Shaping a minibinder against a Xanthocytophaga protein

An arginine sits on one strand of the target, offering both a positive charge and a long side chain to pack against. Nearby lie hydrophobic strand residues, lysine-bearing loops and a leucine-rich helix. The target is a carboxypeptidase regulatory-like domain-containing protein from Xanthocytophaga, possibly just one domain of it, and the binder is a helical design of 88 residues. Every structure here is a computed model, so each effect on binding is a prediction rather than a measurement.

Target sequence: MKKAALGLLILTLLSFAFTTPKQITTTALRVTVLDDAGNIQEGAKVTLYKTQEDFEKEQNPVSAAQTTSNKGFVIFRSLEPKIYYVAVSKGDLDNSGGSTQTQELKSGAVNKVNIIIE

Starting binder: SNDMTMREVMEEVAKYAIRLQAALQAGDTAATDAVRKELLKFLDEALYKNDDVDALILLNLQEYLEQGEDQDFIAYFQQEYEKFLAAQ

The two are predicted to dock like this:
Amino acid sequence: MKKAALGLLILTLLSFAFTTPKQITTTALRVTVLDDAGNIQEGAKVTLYKTQEDFEKEQNPVSAAQTTSNKGFVIFRSLEPKIYYVAVSKGDLDNSGGSTQTQELKSGAVNKVNIIIE
Amino acid sequence: SNDMTMREVMEEVAKYAIRLQAALQAGDTAATDAVRKELLKFLDEALYKNDDVDALILLNLQEYLEQGEDQDFIAYFQQEYEKFLAAQ
């Protein structure tokens, strides 16, 4: 059986009466960490803050710091559609010499930023 | 090492959705809870171990499950899987 036919068979086994799901709005931020040569960075610590003051004082993070995967990214979810401040470190490298904030996040989207550490 | 394509992720979620539907139809809350927990773990792994998945779809799937909206989860997944198959 072709893979497309299997997918159609699976859909018919779901006995739901063509209902429209309750609408939800997901706002998320995917942070990819790169070095100055453009290489992705696994094992970088990424912390997100709501305000510049919290970022500067390293206080009241949005959630626990995350460590980038072997794909070089982390995802923060359940965010508000506003600007966030991003602190990244790996060993002696950090993003203090580069970009530290996002644009205003788009509601209902996975927003993406690349943060360079040096 | 376990990179999955979006097709493979959607096919695996479909298997979970069938199990969830069967547990819901049987009124089996223990089975429903077990499927929900396994599926949330699978979705989390799919998001972080793969770079060519549609993260918005997977995050929405997680949100329905975390809110306990199992029927809305199934409806949303069916809608998105139909669109995915039509785009192949």

All mutations are in the binder. Each variant is compared with the parent sequence, meaning the best design so far. Because mutations arrive in groups, their individual effects can only be inferred.

The first variant combines L to E at position 47, L to N at position 56 and E to V at position 63. It ranks far lower, with no reliable bound model. In the parent, L56 rests against the target's T26, A109 and V110, and E63 forms a salt bridge with that strand arginine, R77. Giving up both a hydrophobic contact and a charge pair may be too much, and the starting sequence stays.

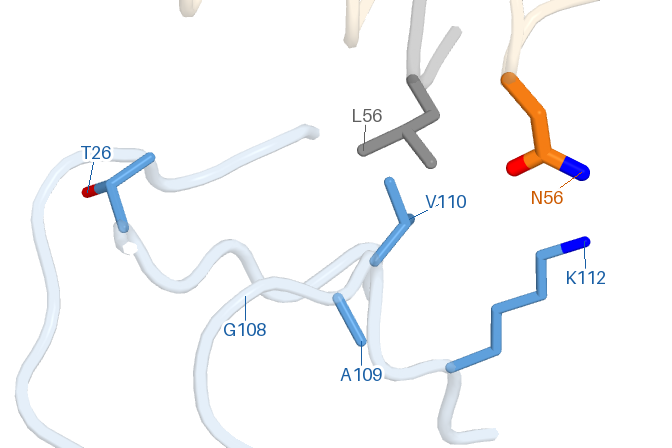
L to N at position 56 near the target's T26, A109 and V110, with the old side chain gray, the new one orange and target residues blue, as in all close-ups. Here and below, any dashes link polar atoms that lie close in one sampled model; a bond that most other predictions lack is treated as absent in the text.

With A to V at position 46 and E to A at position 82, computed binding goes up. Position 46 has no lasting target contact either way, while the alanine at 82 only grazes the target's L11, where the glutamate packed. Removing a charge beside a leucine may help, as may new hydrogen bonds from the binder's Q21 and Y48 to the target's L13, T67 and S69. This becomes the parent sequence.

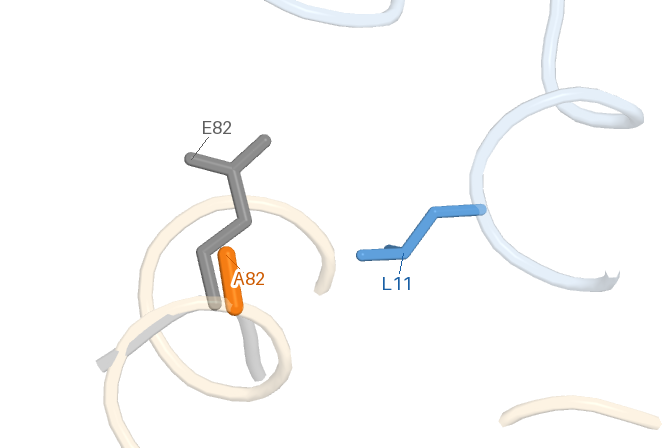
E to A at position 82 beside the target's L11.

K to L at position 49 and E to D at position 69 are together predicted to be harmful. Position 49 stays at the fringe of the interface. The shorter aspartate keeps the salt bridge to the target's K22 but no longer packs against it, so reach may matter as well as charge. Neither mutation is kept.

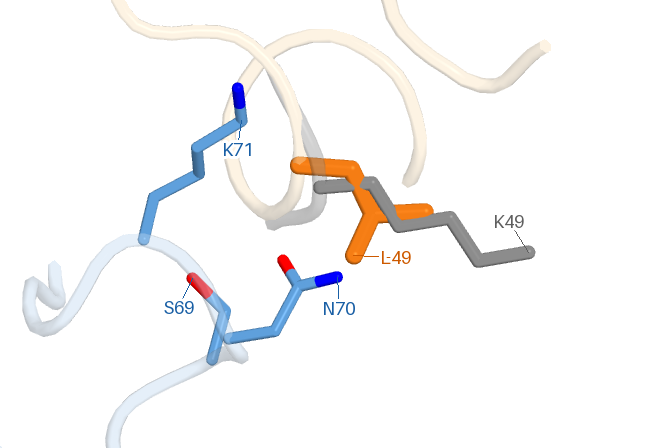
K to L at position 49 near the target's S69, N70 and K71.

The next variant has Q to P at position 21, I to M at position 74 and A to D at position 75. It scores below the parent. D75 gains a hydrogen bond to the target's T19, but P21 loses the glutamine's contacts with target L13 and L14, and M74 leaves target F16. Proline may also disturb the binder's first helix.

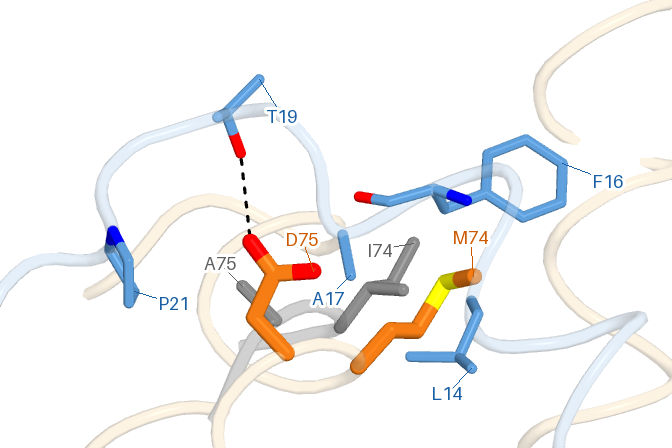
A to D at position 75 and I to M at position 74, with the target's F16, T19 and P21.

Changing A to Q at position 14, Q to A at position 21 and D to Y at position 51 is predicted to weaken binding sharply. Neither Q14 nor A21 holds a target contact. Y51 reaches the target's R30 with a hydrogen bond but gives up the salt bridge to target K71, and the new contact apparently cannot cover the losses.

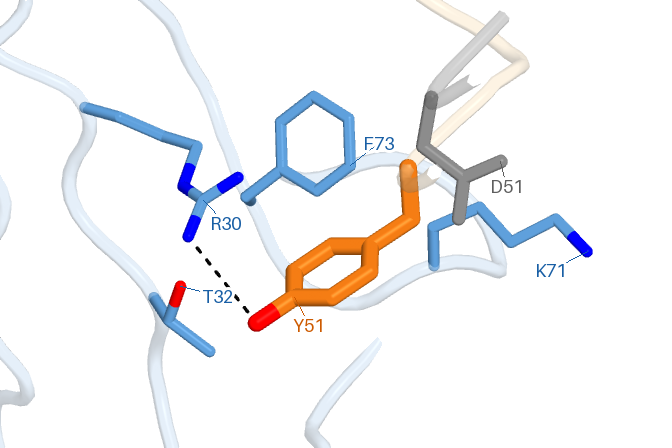
D to Y at position 51 among the target's R30, K71 and F73.

For R to E at position 7, L to R at position 47 and A to I at position 82, computed binding goes down steeply. E7 removes a like-charge pairing with the target's K3, and I82 packs against target L11. However, R47 puts a positive charge near the target's R77, where the leucine had only brushed target F73 and I75. Repulsion is a plausible cause.

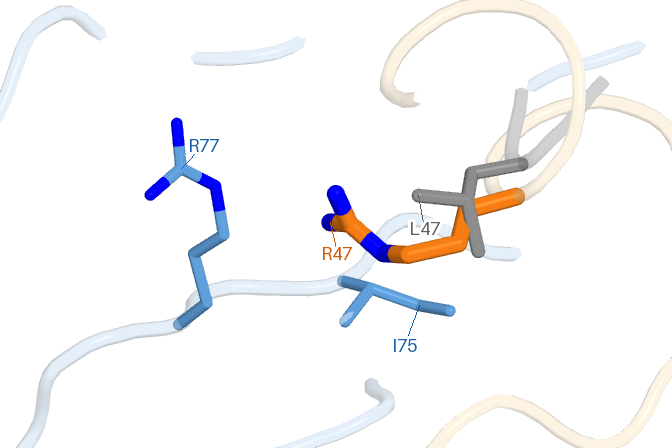
L to R at position 47 near the target's I75 and R77.

D to G at position 44, Q to E at position 71 and F to M at position 73 are predicted to be helpful as a set. Positions 44 and 73 make no sustained target contact before or after. E71 settles against the target's F16, and the binder's Q62 and Q79 pick up target R77 and P21. The gain may come from these small adjustments, and all three mutations enter the parent sequence.

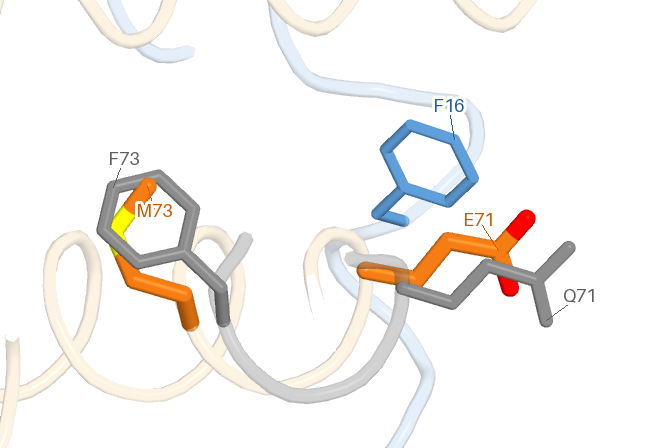
Q to E at position 71 and F to M at position 73, with the target's F16.

A variant with I to E at position 18, Y to Q at position 48 and E to Q at position 71 ranks about level with the parent. Position 18 loses only a faint contact with the target's L13, and Q71 comes off target F16. Q48 drops the tyrosine's packing and its hydrogen bond to target T67, but keeps the bond from its own backbone to target S69. These contacts look dispensable here, though the parent stays unchanged.

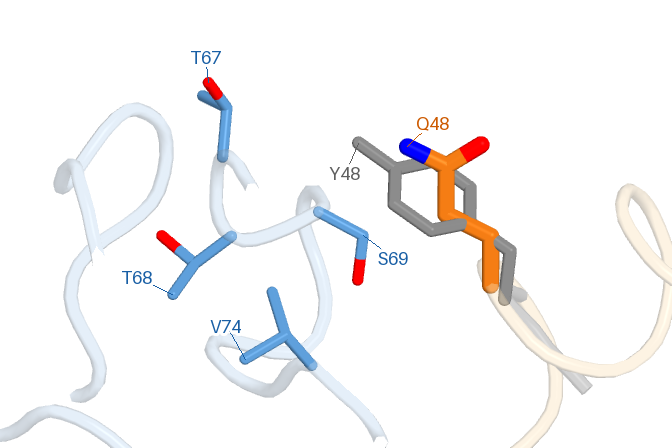
Y to Q at position 48 beside the target's T67, T68 and S69.

Combining L to M at position 47, Y to E at position 48 and Q to R at position 78 gives a much lower rank. M47 remains peripheral, E48 keeps only the backbone bond to the target's S69, and R78 moves from target A17 to L11 and L14. Since glutamine at 48 shed the same contacts without penalty, the new charges or the lost salt bridge between binder D51 and target K71 are likelier causes.

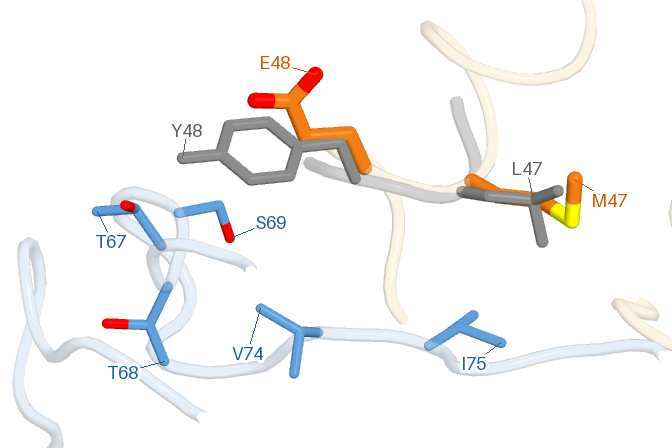
Y to E at position 48 and L to M at position 47, with the target's T67, S69 and I75.

Next come Q to F at position 21, L to S at position 56 and Q to L at position 78, which score far below the parent. F21 and L78 both pack around the target's F16. Serine, though, scarcely reaches target V110, whereas L56 covered it along with T26, G108 and A109. Hydrophobic contact added in one place does not seem to replace what is lost in another.

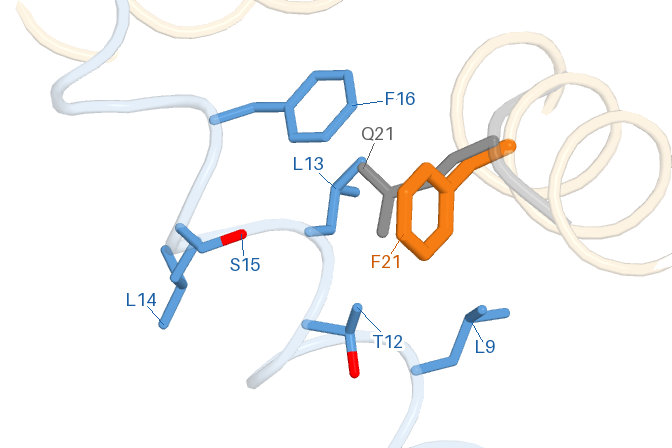
Q to F at position 21 near the target's T12 and F16.

L to Q at position 59 with E to S at position 69 is predicted to be very harmful, and no dependable complex emerges. The parent's L59 lies against the target's I75 and R77, while E69 pairs with target K22. A polar amide probably suits the first site poorly, and serine cannot supply the charge for the second.

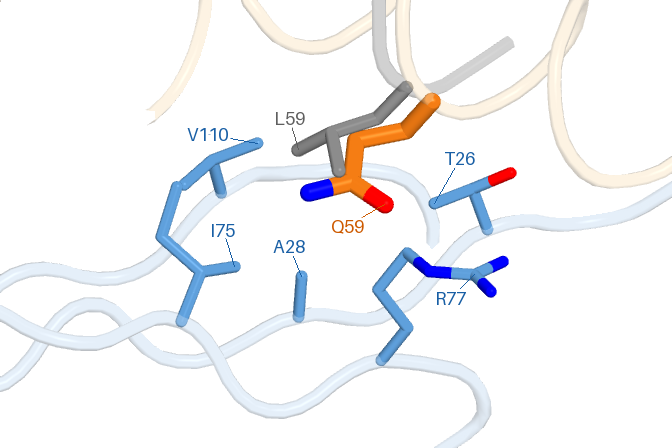
L to Q at position 59 near the target's I75 and R77.

Computed binding goes down with I to V at position 18, D to N at position 51 and E to D at position 66. V18 still grazes the target's L13, and D66 keeps the salt bridge to target R77 while losing its packing. N51 stays against target F73 but, being neutral, loses the salt bridge to K71. With nearly the same shape as aspartate, it suggests that charge matters here.

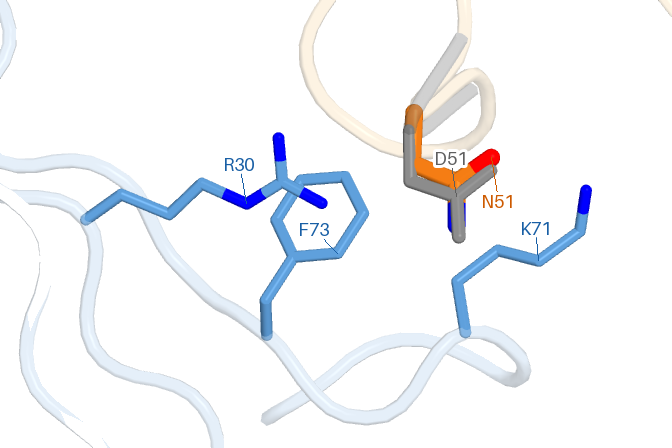
D to N at position 51 beside the target's K71 and F73.

The variant carrying I to H at position 18, Y to L at position 48 and Y to L at position 64 ranks lower. H18 makes no stable contact, and L48 keeps just the backbone bond to the target's S69. L64 retains target I24 but loses P21 and the hydrogen bond to the K22 backbone. Given the earlier tolerance at 18 and 48, position 64 is a reasonable suspect, although binder D51 also loses its salt bridge.

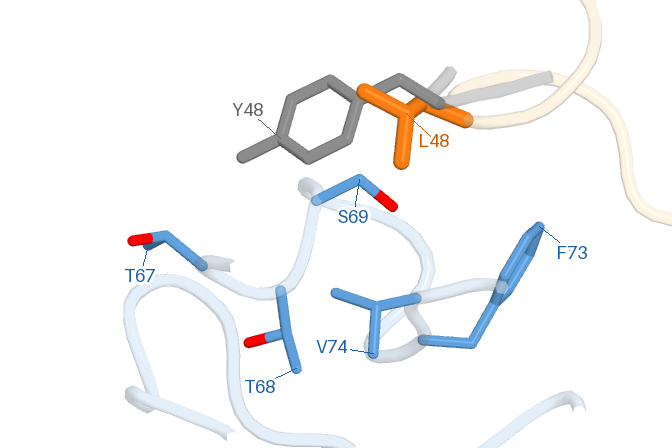
Y to L at position 48 beside the target's T67, T68 and S69.

Together, I to H at position 18, K to Y at position 49 and E to W at position 63 are predicted to be harmless, with no clear gain. H18 and Y49 contribute little contact. W63 gives up polar bonds to the target's R77 and S78, but its broad ring lies against target K22 and I24, which may compensate. The parent is retained.

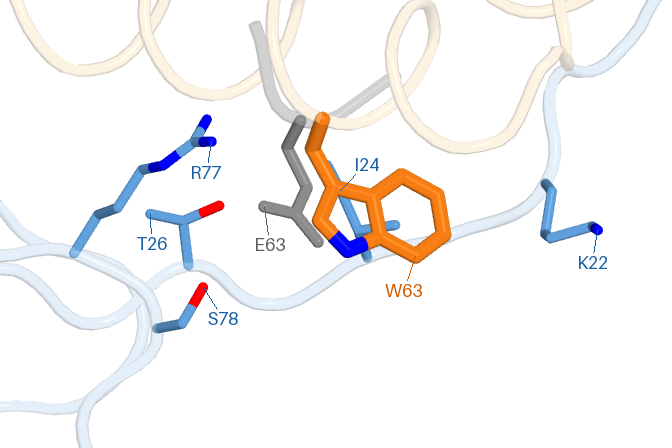
E to W at position 63 among the target's K22, I24, R77 and S78.

N to K at position 60, E to T at position 66 and D to A at position 72 are predicted to strengthen binding. K60 keeps the target's I24 but loses a hydrogen bond to T26. T66 surrenders a salt bridge to target R77, and A72 largely withdraws from target P21 and K22. These losses do not explain the improvement, and the variant becomes the parent sequence.

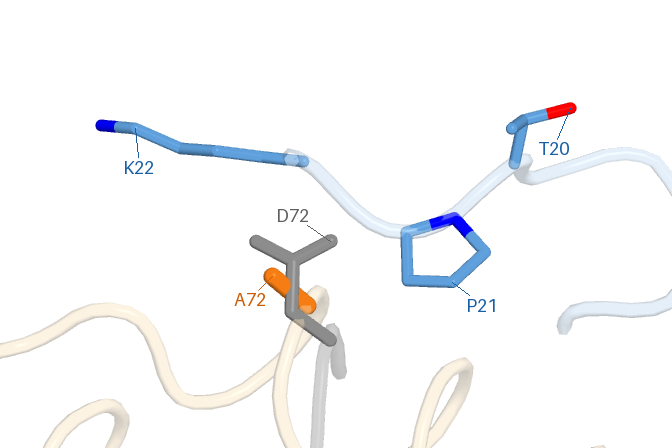
D to A at position 72 near the target's P21 and K22.

With Q to L at position 21, L to M at position 59 and E to R at position 69, the design ranks far lower and has no trustworthy bound structure. The parent's Q21 hydrogen-bonds to the target's L13 and S15, which a leucine side chain cannot do. Methionine changes the shape facing target I75 and R77, and R69 would likely repel target K22.

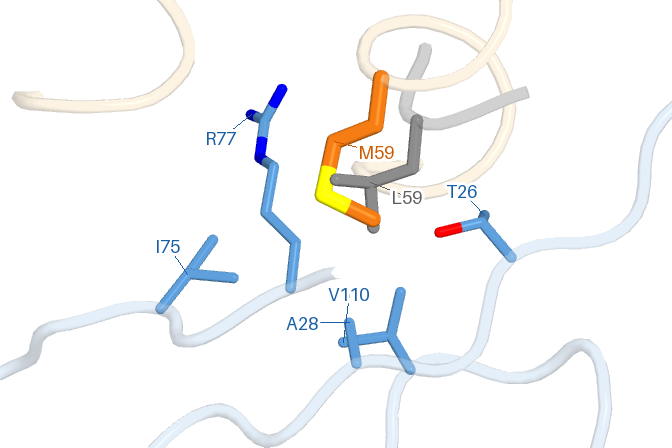
L to M at position 59 near the target's I75 and R77.

Pairing E to F at position 63 with A to R at position 82 scores far below the parent, again without a convincing complex. Phenylalanine cannot make E63's polar bonds to the target's R77 and S78, and arginine brings a charge near target L11. Tryptophan was tolerated at 63, but that parent still had E66 to pair with R77, so the remaining acid may now matter more.

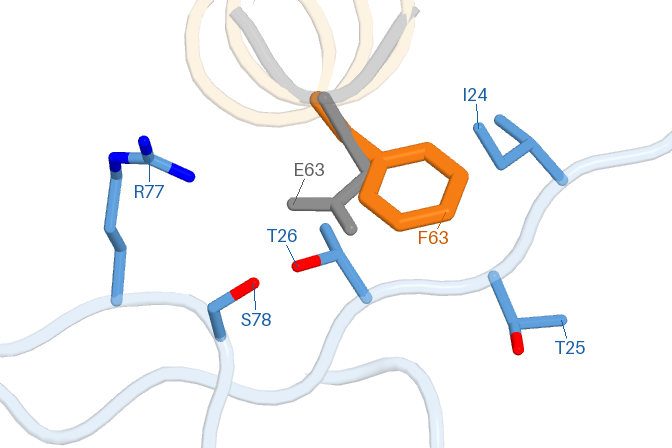
E to F at position 63, laid onto the earlier design's pose, with the target's I24, R77 and S78.

Y to I at position 64 and I to V at position 74 are predicted to weaken binding greatly, leaving the bound arrangement uncertain. In the parent, Y64 packs against the target's K22 and I24 and hydrogen-bonds to the K22 backbone, while I74 meets target F16. Both replacements are shorter, and isoleucine lacks the hydroxyl, so neither may reach its partner as well.

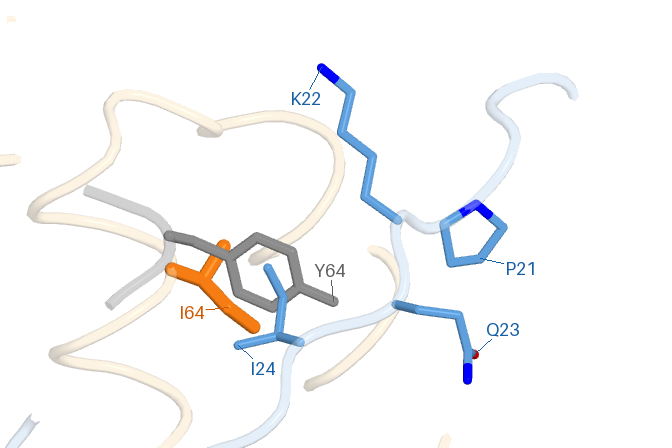
Y to I at position 64 beside the target's P21, K22 and I24.

The best design overall is the parent that acquired K60, T66 and A72, which also carries G44, V46, E71, M73 and A82. It ranks far above the start, and its interface is modeled with confidence.

Final binder: SNDMTMREVMEEVAKYAIRLQAALQAGDTAATDAVRKELLKFLGEVLYKNDDVDALILLKLQEYLTQGEDEAMIAYFQQEYAKFLAAQ

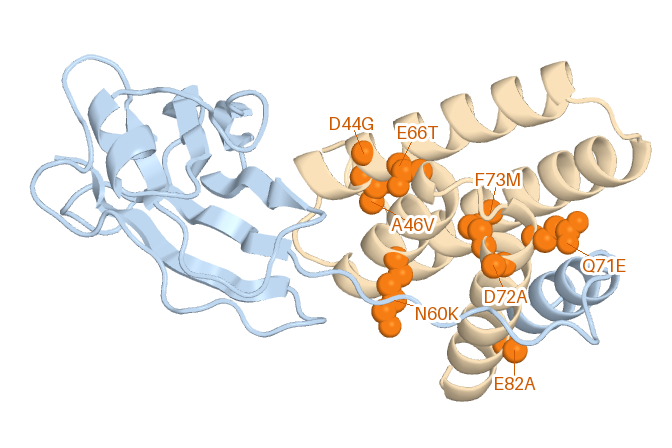
The whole final complex, with the target pale blue, the binder pale orange and side chains that differ from the start as orange spheres.

The predictions favor a hydrophobic center flanked by well-placed acids, though no variant isolates a single mutation. In the binder, that means leucines at 56 and 59 against the target's V110 and I75, aspartate at 51 for target K71, and glutamate at 69 for target K22. Glutamate at 63 serves target R77, although tryptophan passed while E66 was present. Glutamine at 21 and tyrosine at 64 combine packing with hydrogen bonds to the target's backbone, and every variant replacing either ranks lower. The binder's I74, F77, Q78, Y81 and L85 cover the target's leucine-rich helix and the loop after it.

Binder positions 18 and 48 look more forgiving, and the E66 salt bridge appears expendable. The predictions argue against polar residues at 56 or 59, against shortening or reversing the acid at 69, and against replacing L47, particularly with a positive charge near the target's R77.